# Designing a helical minibinder for a Panagrolaimus C2 domain protein

The starting design is a 64-residue minibinder whose three helices lie against a C2 domain-containing protein from Panagrolaimus, mostly across its strands.

Target sequence: MPVQVLFYQNSYLSSAQRLSLSIQQATGLQRSGSENNNNGAPSSLVKAVLTFDGKILKKKKTTIKKNCICPIWNEVLTFEVDPRLISKCKMDLIVVDSCGGKILGSANLGENAGHGARIWKEALRGQSKVSRWLPLIAGPASR

Starting binder: SAAREALMRSPEFGRALERRLSRYVRRERRRRRREGLSGAAAEVSQDEEERRSEELVEEMLAAQ

Modelled complex:
């Protein structure tokens, strides 16, 4: 099962209460699927879901890149977040096949995300923007 | 740095990373199954994939 990867960058400017998430590209995307559905590269977008205390604060998404296993978005998603809340936030990045809405892959950043928690904290310190290739968990076929 | 980001941003870099990381995951899963593990215990975790991904990125940049 090939690993899907996402290239992104994030940063937080506390004086503006602005979290910036640059969704740059992905590679290795495959339809989750199952049963030999075949064919064709997915037409994909990335959803970014910011959560605090179990509640969704905001959702944003990129445009769709059609029929491509290596889409390039280069799109910035911005979120307004109080500096006192941001360290307890969680960000889910979800790559979605626009045909049928199935999840191709996902990753968690922020609170309780293991390695992703470290990445989140680096962005919060107002350090230089850091770009990363992030491996994705293959989307659940269920649900 | 700008040079580091430019290398990482190339689609060829991303494809090479995907191939190397996929090979790692596949080989590790096979090894664990040969040792008798099954189900979730045989799977490479998200943390392990992320750590290996960072190692591979650094190796690939150093080879430039």

In helix 1, Met8 and Arg9 rest against the target's Phe7. Helix 2 brings Phe13 and Leu17 to target Trp133, and Leu21 and Val25 to target Val3. Helix 3 passes over the target's Pro135 and sets Glu54 beside its His115, Arg118 and Arg132.

All structures and effects described here are predictions from modelling, untested by experiment. Each mutant carries two substitutions in the binder and is compared with the parent, the best design up to that point.

## Helix 1 and the target's strands

The first mutant changes arginine 9 to histidine and glutamine 46 to methionine, and predicted binding is weaker. His9 still meets target Phe7 but lacks arginine's hydrogen bond to target Gln24, perhaps because it is shorter. Met46 spreads from target Ile137 onto Pro135 and Leu136, while binder Asp47 loses its hydrogen bond to the target's His115 backbone. The added nonpolar contact does not appear to repay these losses.

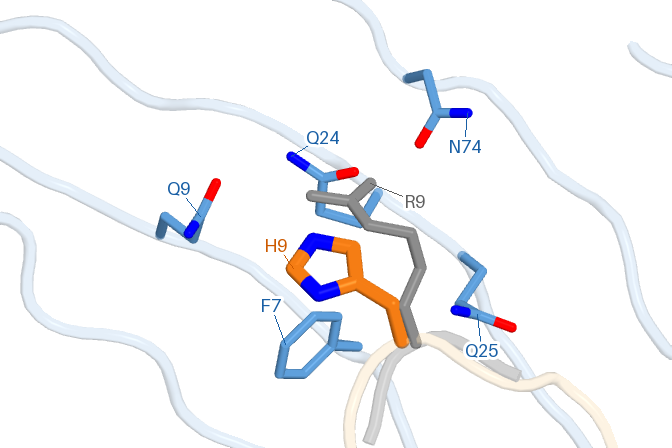
Arginine 9 to histidine near target Phe7, Gln24 and Gln25, with the old side chain gray, the new one orange and target residues blue. Throughout, dashed lines are the polar contacts of just the one model drawn; the description keeps to bonds found in a majority of the models.

Changing arginine 9 to leucine and serine 53 to tryptophan is predicted to be very damaging, and no reliable bound arrangement emerges. Leucine cannot make the hydrogen bond to target Gln24. Ser53 sits against target Pro135 and bonds to the backbone of Trp133, a close approach that may leave no room for tryptophan. Either substitution could be responsible.

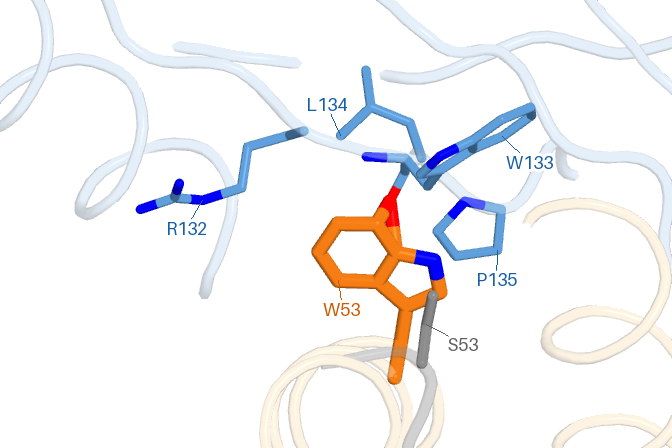
Serine 53 to tryptophan beside target Arg132, Trp133, Leu134 and Pro135.

Glutamate 5 to serine, with glycine 14 to isoleucine, also brings a large predicted loss and leaves the binder's placement uncertain. Serine may be too short to reproduce Glu5's hydrogen bond to target Ser131. Gly14 only grazes target Val5, Thr27 and Trp133, but a branched side chain there could wedge the surfaces apart.

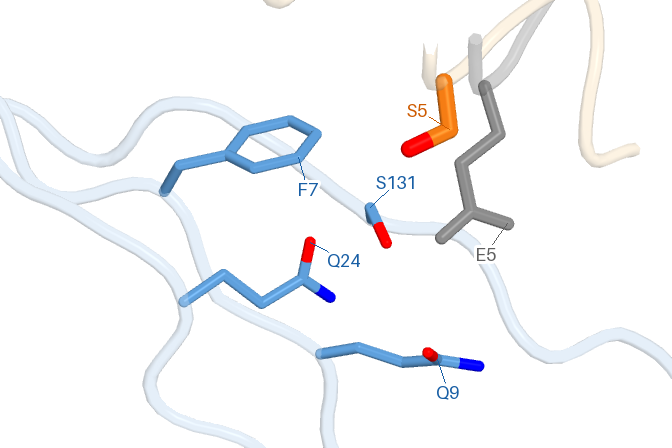
Glutamate 5 to serine near target Phe7, Gln9 and Ser131.

## Helix 2 and the patch around target His115

The calculation favors the next mutant, glutamate 12 to alanine with glutamate 18 to alanine. Position 12 has no lasting contact with the target in either form, and position 18 just brushes target Val3, Val5 and Thr27. Elsewhere, binder Gln46 gains a hydrogen bond to the target's Asn108 backbone and Arg51 meets target His115, although Leu21 leaves target Pro135. Alanine suits a helix and removes charge from beside the valines, which may help, but the contacts give no clear explanation. This mutant becomes the parent.

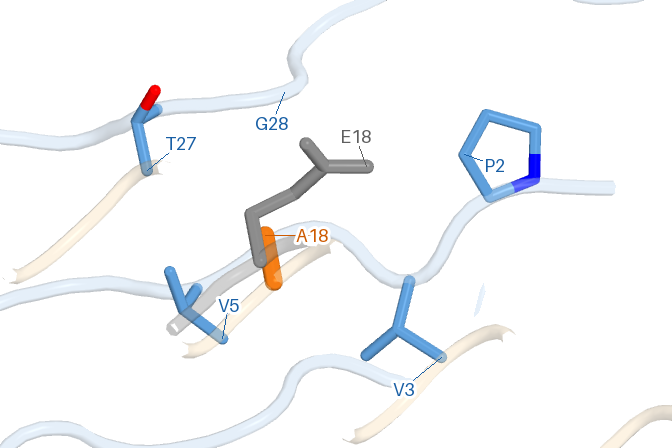
Glutamate 18 to alanine facing target Val3, Val5 and Thr27.

Leucine 21 to alanine together with aspartate 47 to glutamine is predicted to be harmful. Ala21 still touches target Val3, with less nonpolar surface to offer. Gln47 gives up aspartate's hold on target His115, including the backbone hydrogen bond. The neighboring Gln46, Glu50 and Arg51 of the binder lose contacts too, suggesting that helix 3 loosens.

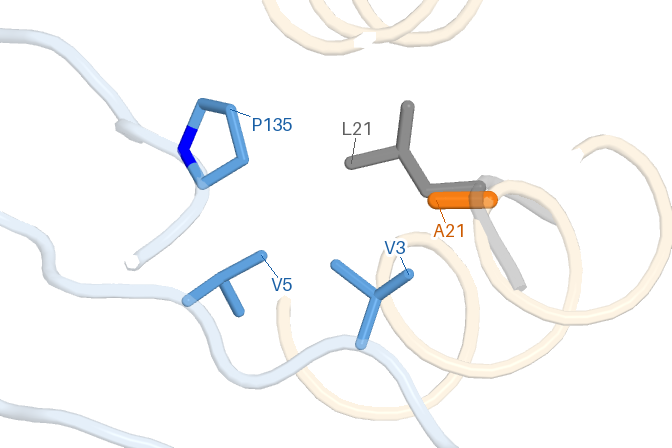
Leucine 21 to alanine near target Val3, Val5 and Pro135.

With glutamate 5 to aspartate and arginine 9 to glutamine, predicted binding is about the same, and the parent stays. Asp5 keeps the hydrogen bond to target Ser131 but drops the one to target Gln9. The binder's new glutamine keeps the contact with target Phe7 and the backbone bond to Gln25, without bonding to Gln24. Binder Glu50 gains a salt bridge to target Arg132, which may compensate. The Gln24 bond therefore seems dispensable and is unlikely to explain the earlier losses alone.

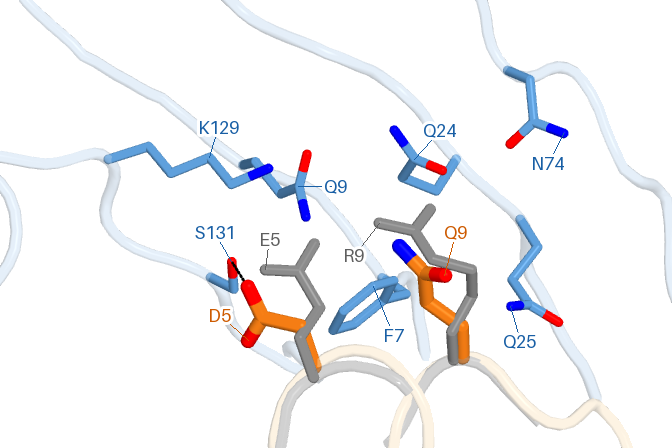
Arginine 9 to glutamine and glutamate 5 to aspartate, with target Phe7, Gln9, Gln24, Gln25 and Ser131.

Serine 22 to threonine and glutamate 54 to aspartate give a predicted gain. Thr22 preserves the hydrogen bond to the target's Val3 backbone and adds contact with Pro2, plausibly through its extra methyl group. Asp54 retains the bonds to target His115 and Arg132 but no longer reaches Arg118. Binder Glu50 now also pairs with Arg132, and Val57 meets target Trp133, so the shorter acid may let helix 3 settle differently. The two effects cannot be separated, and both substitutions are carried forward.

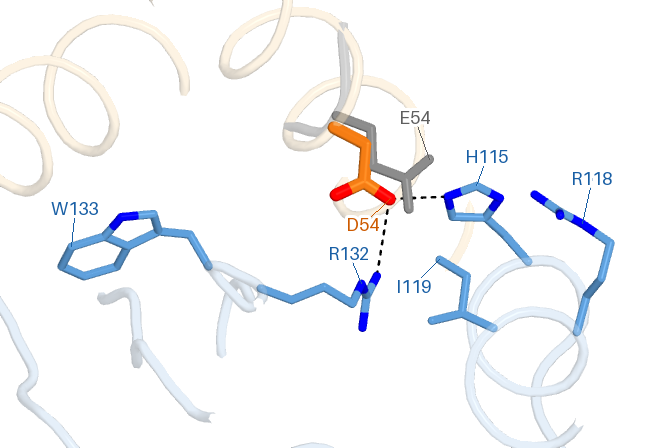
Glutamate 54 to aspartate among target His115, Arg118 and Arg132.

## The surface around target Val3, Trp133 and Pro135

Arginine 15 to isoleucine with leucine 21 to arginine is strongly disfavored by the calculation, which finds no dependable way to seat the binder. Arg15 makes only a glancing contact with target Thr27 in the parent, whereas Leu21 lies against target Val3. Forcing a long, charged side chain into that nonpolar spot is the likelier cause.

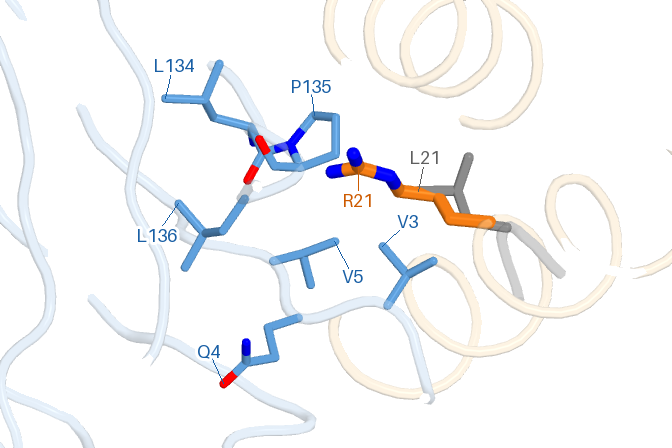
Leucine 21 to arginine, overlaid on the parent's pose, near target Val3, Val5 and Pro135.

A predicted loss follows from phenylalanine 13 to tryptophan and threonine 22 to serine. Trp13 contacts target Trp133 as phenylalanine does, while Ser22 keeps its backbone bond but loses target Pro2. Binder Val57 leaves Trp133, although Met8 gains contact there and Leu21 reaches target Pro135. The result fits a useful role for the threonine methyl, though the larger ring could equally be at fault.

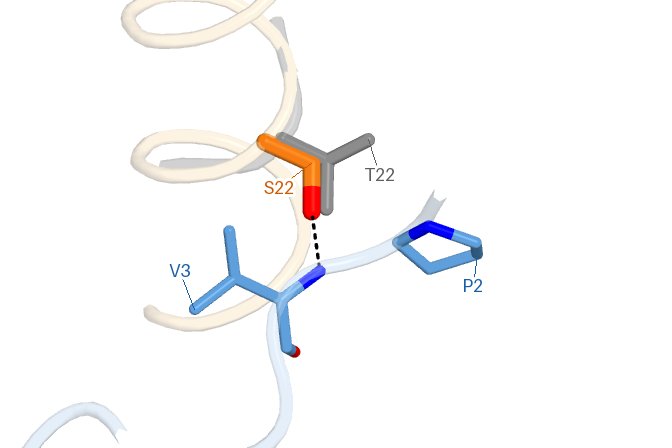
Threonine 22 to serine beside target Pro2 and Val3.

Predicted binding also weakens with methionine 8 to arginine and glutamine 46 to valine. Arg8 keeps the contact with target Phe7 and the backbone bond to Trp133, and Val46 still meets target Ile137. However, binder Glu5 loses its bond to target Gln9, and Val25 slips off target Val3. Arginine may sit poorly so near the target's Arg132, and valine is less suited to a helix than glutamine.

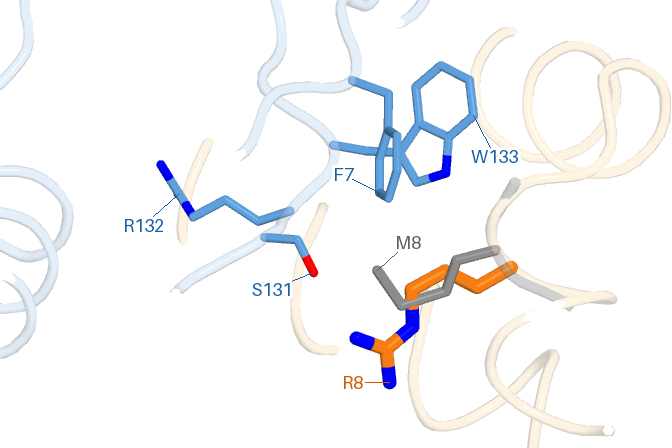
Methionine 8 to arginine near target Phe7, Ser131, Arg132 and Trp133.

Valine 25 to phenylalanine and glutamine 46 to threonine are predicted to be tolerated, with no advantage that would replace the parent. Phe25 stays on target Val3 and Thr46 on target Ile137, so neither finds a new partner. Binder Met8 gains contact with target Trp133, while Glu49 loses target Pro135. Since threonine is branched like valine, branching at position 46 seems an incomplete explanation of the previous result.

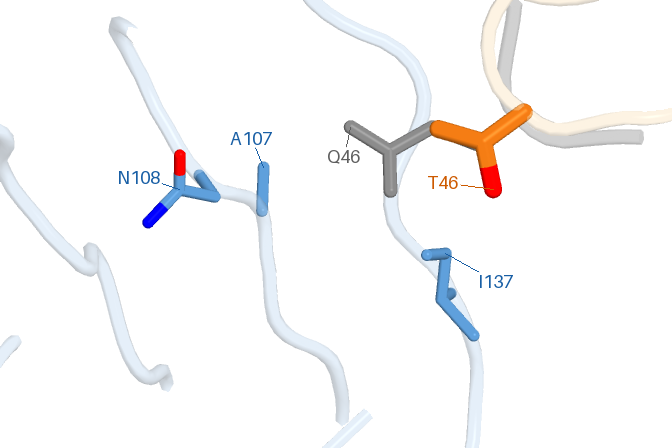
Glutamine 46 to threonine near target Ala107, Asn108 and Ile137.

The pairing of leucine 17 to histidine and glutamate 49 to isoleucine is predicted to be advantageous. His17 takes over leucine's contact with target Trp133. Ile49 lies against target Pro135, where a hydrocarbon side chain should suit the proline ring better than an acid does. Binder Leu21 also returns to Pro135 and Gln46 bonds to its backbone, while Val25 leaves target Val3. Better coverage of the proline is a plausible explanation, though neither substitution is tested alone. Both enter the parent.

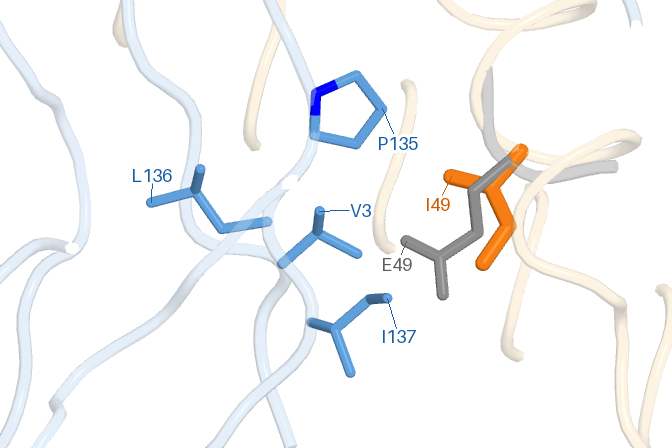
Glutamate 49 to isoleucine beside target Val3, Pro135, Leu136 and Ile137.

Glycine 14 to glutamate with isoleucine 49 to phenylalanine is predicted to be severely harmful, yielding no trustworthy complex. Glutamate adds bulk and charge where glycine skims target Val5, Thr27 and Trp133. Phenylalanine may also be too large for the place isoleucine fills at target Pro135.

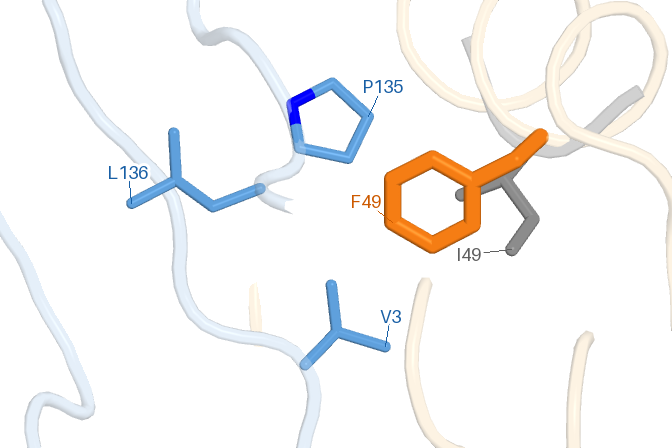
Isoleucine 49 to phenylalanine, overlaid on the parent's pose, near target Val3, Pro135 and Leu136.

## Polar contacts and the start of helix 2

Glutamate 5 to aspartate, this time with arginine 15 to alanine, leaves predicted binding essentially unchanged, and neither is kept. In this parent Glu5 bonds to target Gln9 and Ser131 and forms a salt bridge with Lys129, and aspartate preserves all of these. Ala15 retains only a faint contact with target Thr27, suggesting that the arginine contributes little.

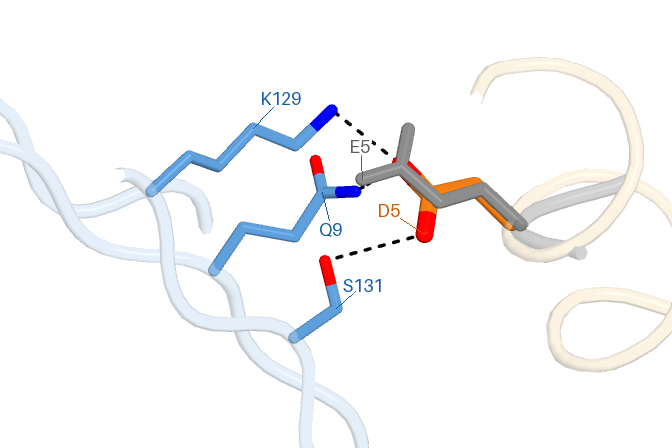
Glutamate 5 to aspartate with target Gln9, Lys129 and Ser131.

The calculation disfavors glutamate 5 to alanine combined with arginine 9 to isoleucine. Ala5 loses the whole polar network with target Gln9, Lys129 and Ser131. Ile9 keeps target Phe7 and the backbone bond to Gln25 but forfeits Gln24. Glutamine forfeits that bond too and is tolerated, so the missing acid is a reasonable suspect, although isoleucine may add its own cost.

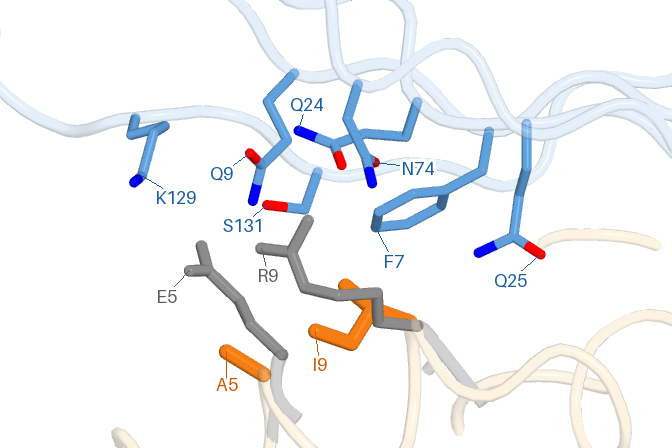
Arginine 9 to isoleucine and glutamate 5 to alanine, with target Phe7, Gln9, Gln24, Lys129 and Ser131.

Predicted binding is far weaker with methionine 8 to valine and glutamate 50 to asparagine. Val8 stays on target Phe7 but falls short of Ser131. Neutral Asn50 touches target His115, giving up the salt bridge to Arg132 and the contacts with Leu134 and Pro135. Binder Glu5 also loses target Gln9 and Lys129, and His17 leaves target Trp133. Shortening these side chains seems to unsettle all three helices.

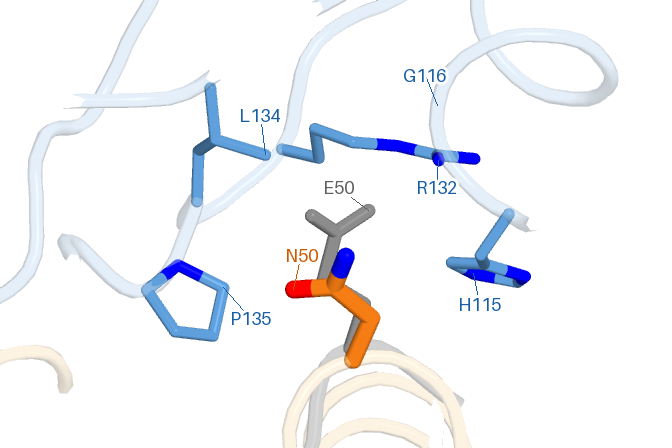
Glutamate 50 to asparagine among target His115, Arg132, Leu134 and Pro135.

Proline 11 to threonine and alanine 18 to methionine are predicted to be harmless but no improvement, so the parent is retained. Position 11 remains at the fringe of target Gln25 and Ile72. Met18 makes firmer contact with target Thr27, while binder Glu50 loses target Leu134. Position 18 appears to have room for a longer, flexible side chain.

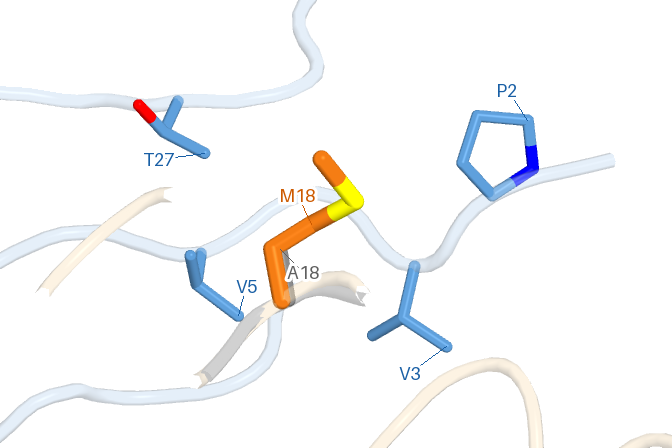
Alanine 18 to methionine near target Val3, Val5 and Thr27.

Arginine 9 to glutamine with glycine 14 to serine produces a large predicted loss, with no well-defined binding position. The same glutamine is tolerated in an earlier parent, which points to Ser14. Every mutant that replaces Gly14 fares this way, suggesting that even a small side chain obstructs the approach to target Val5, Thr27 and Trp133.

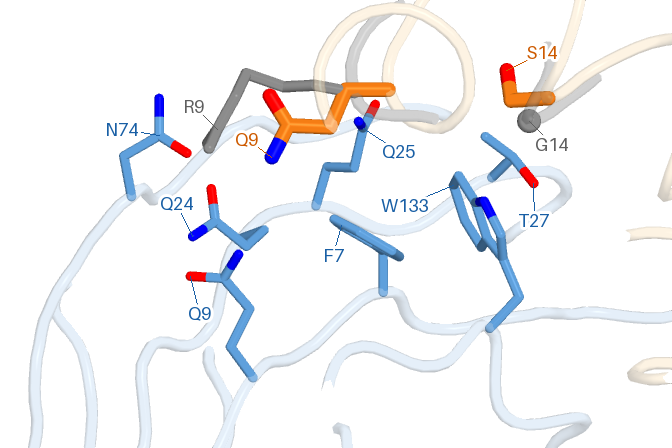
Arginine 9 to glutamine and glycine 14 to serine, with target Phe7, Gln24, Thr27 and Trp133.

## The binding surface as a whole

The best design is the parent formed by leucine 17 to histidine and glutamate 49 to isoleucine, which also inherits Ala12, Ala18, Thr22 and Asp54. Its interface is modelled with confidence, and its predicted binding is far stronger than that of the starting design.

Final binder: SAAREALMRSPAFGRAHARRLTRYVRRERRRRRREGLSGAAAEVSQDEIERRSDELVEEMLAAQ

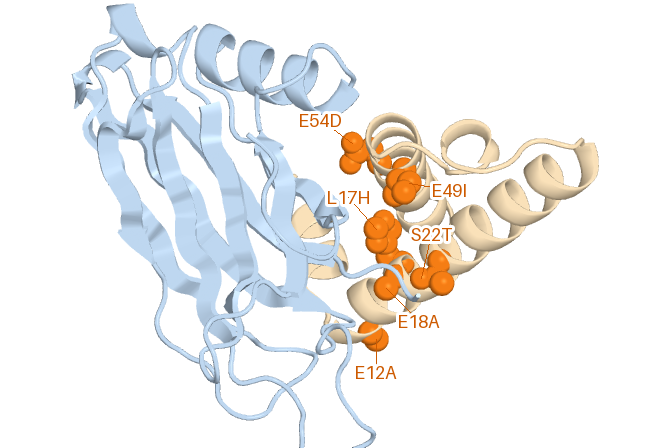
The final complex, with the target pale blue, the binder pale orange and side chains that differ from the start as orange spheres.

Because the substitutions come in pairs, preferences at single positions are inferences. The predictions favor close coverage of the target's nonpolar residues: Met8 on Phe7, Phe13, His17 and Val57 on Trp133, and Leu21 and Ile49 around Val3 and Pro135. They favor glycine at binder position 14, and small hydroxyl side chains that bond to the target backbone, Thr22 and Ser53.

Around this center, they favor acids: glutamate or aspartate at position 5 for target Gln9, Ser131 and Lys129, and Asp47, Glu50 and Asp54 for target His115 and Arg132. Position 9 accepts arginine or glutamine, while positions 11, 15 and 25 allow some variety and 12 and 18 do well without charge. The calculations argue against any side chain at 14, arginine at 8 or 21, larger aromatic rings at 13, 49 or 53, and removal of the acids that face the target's polar and basic residues.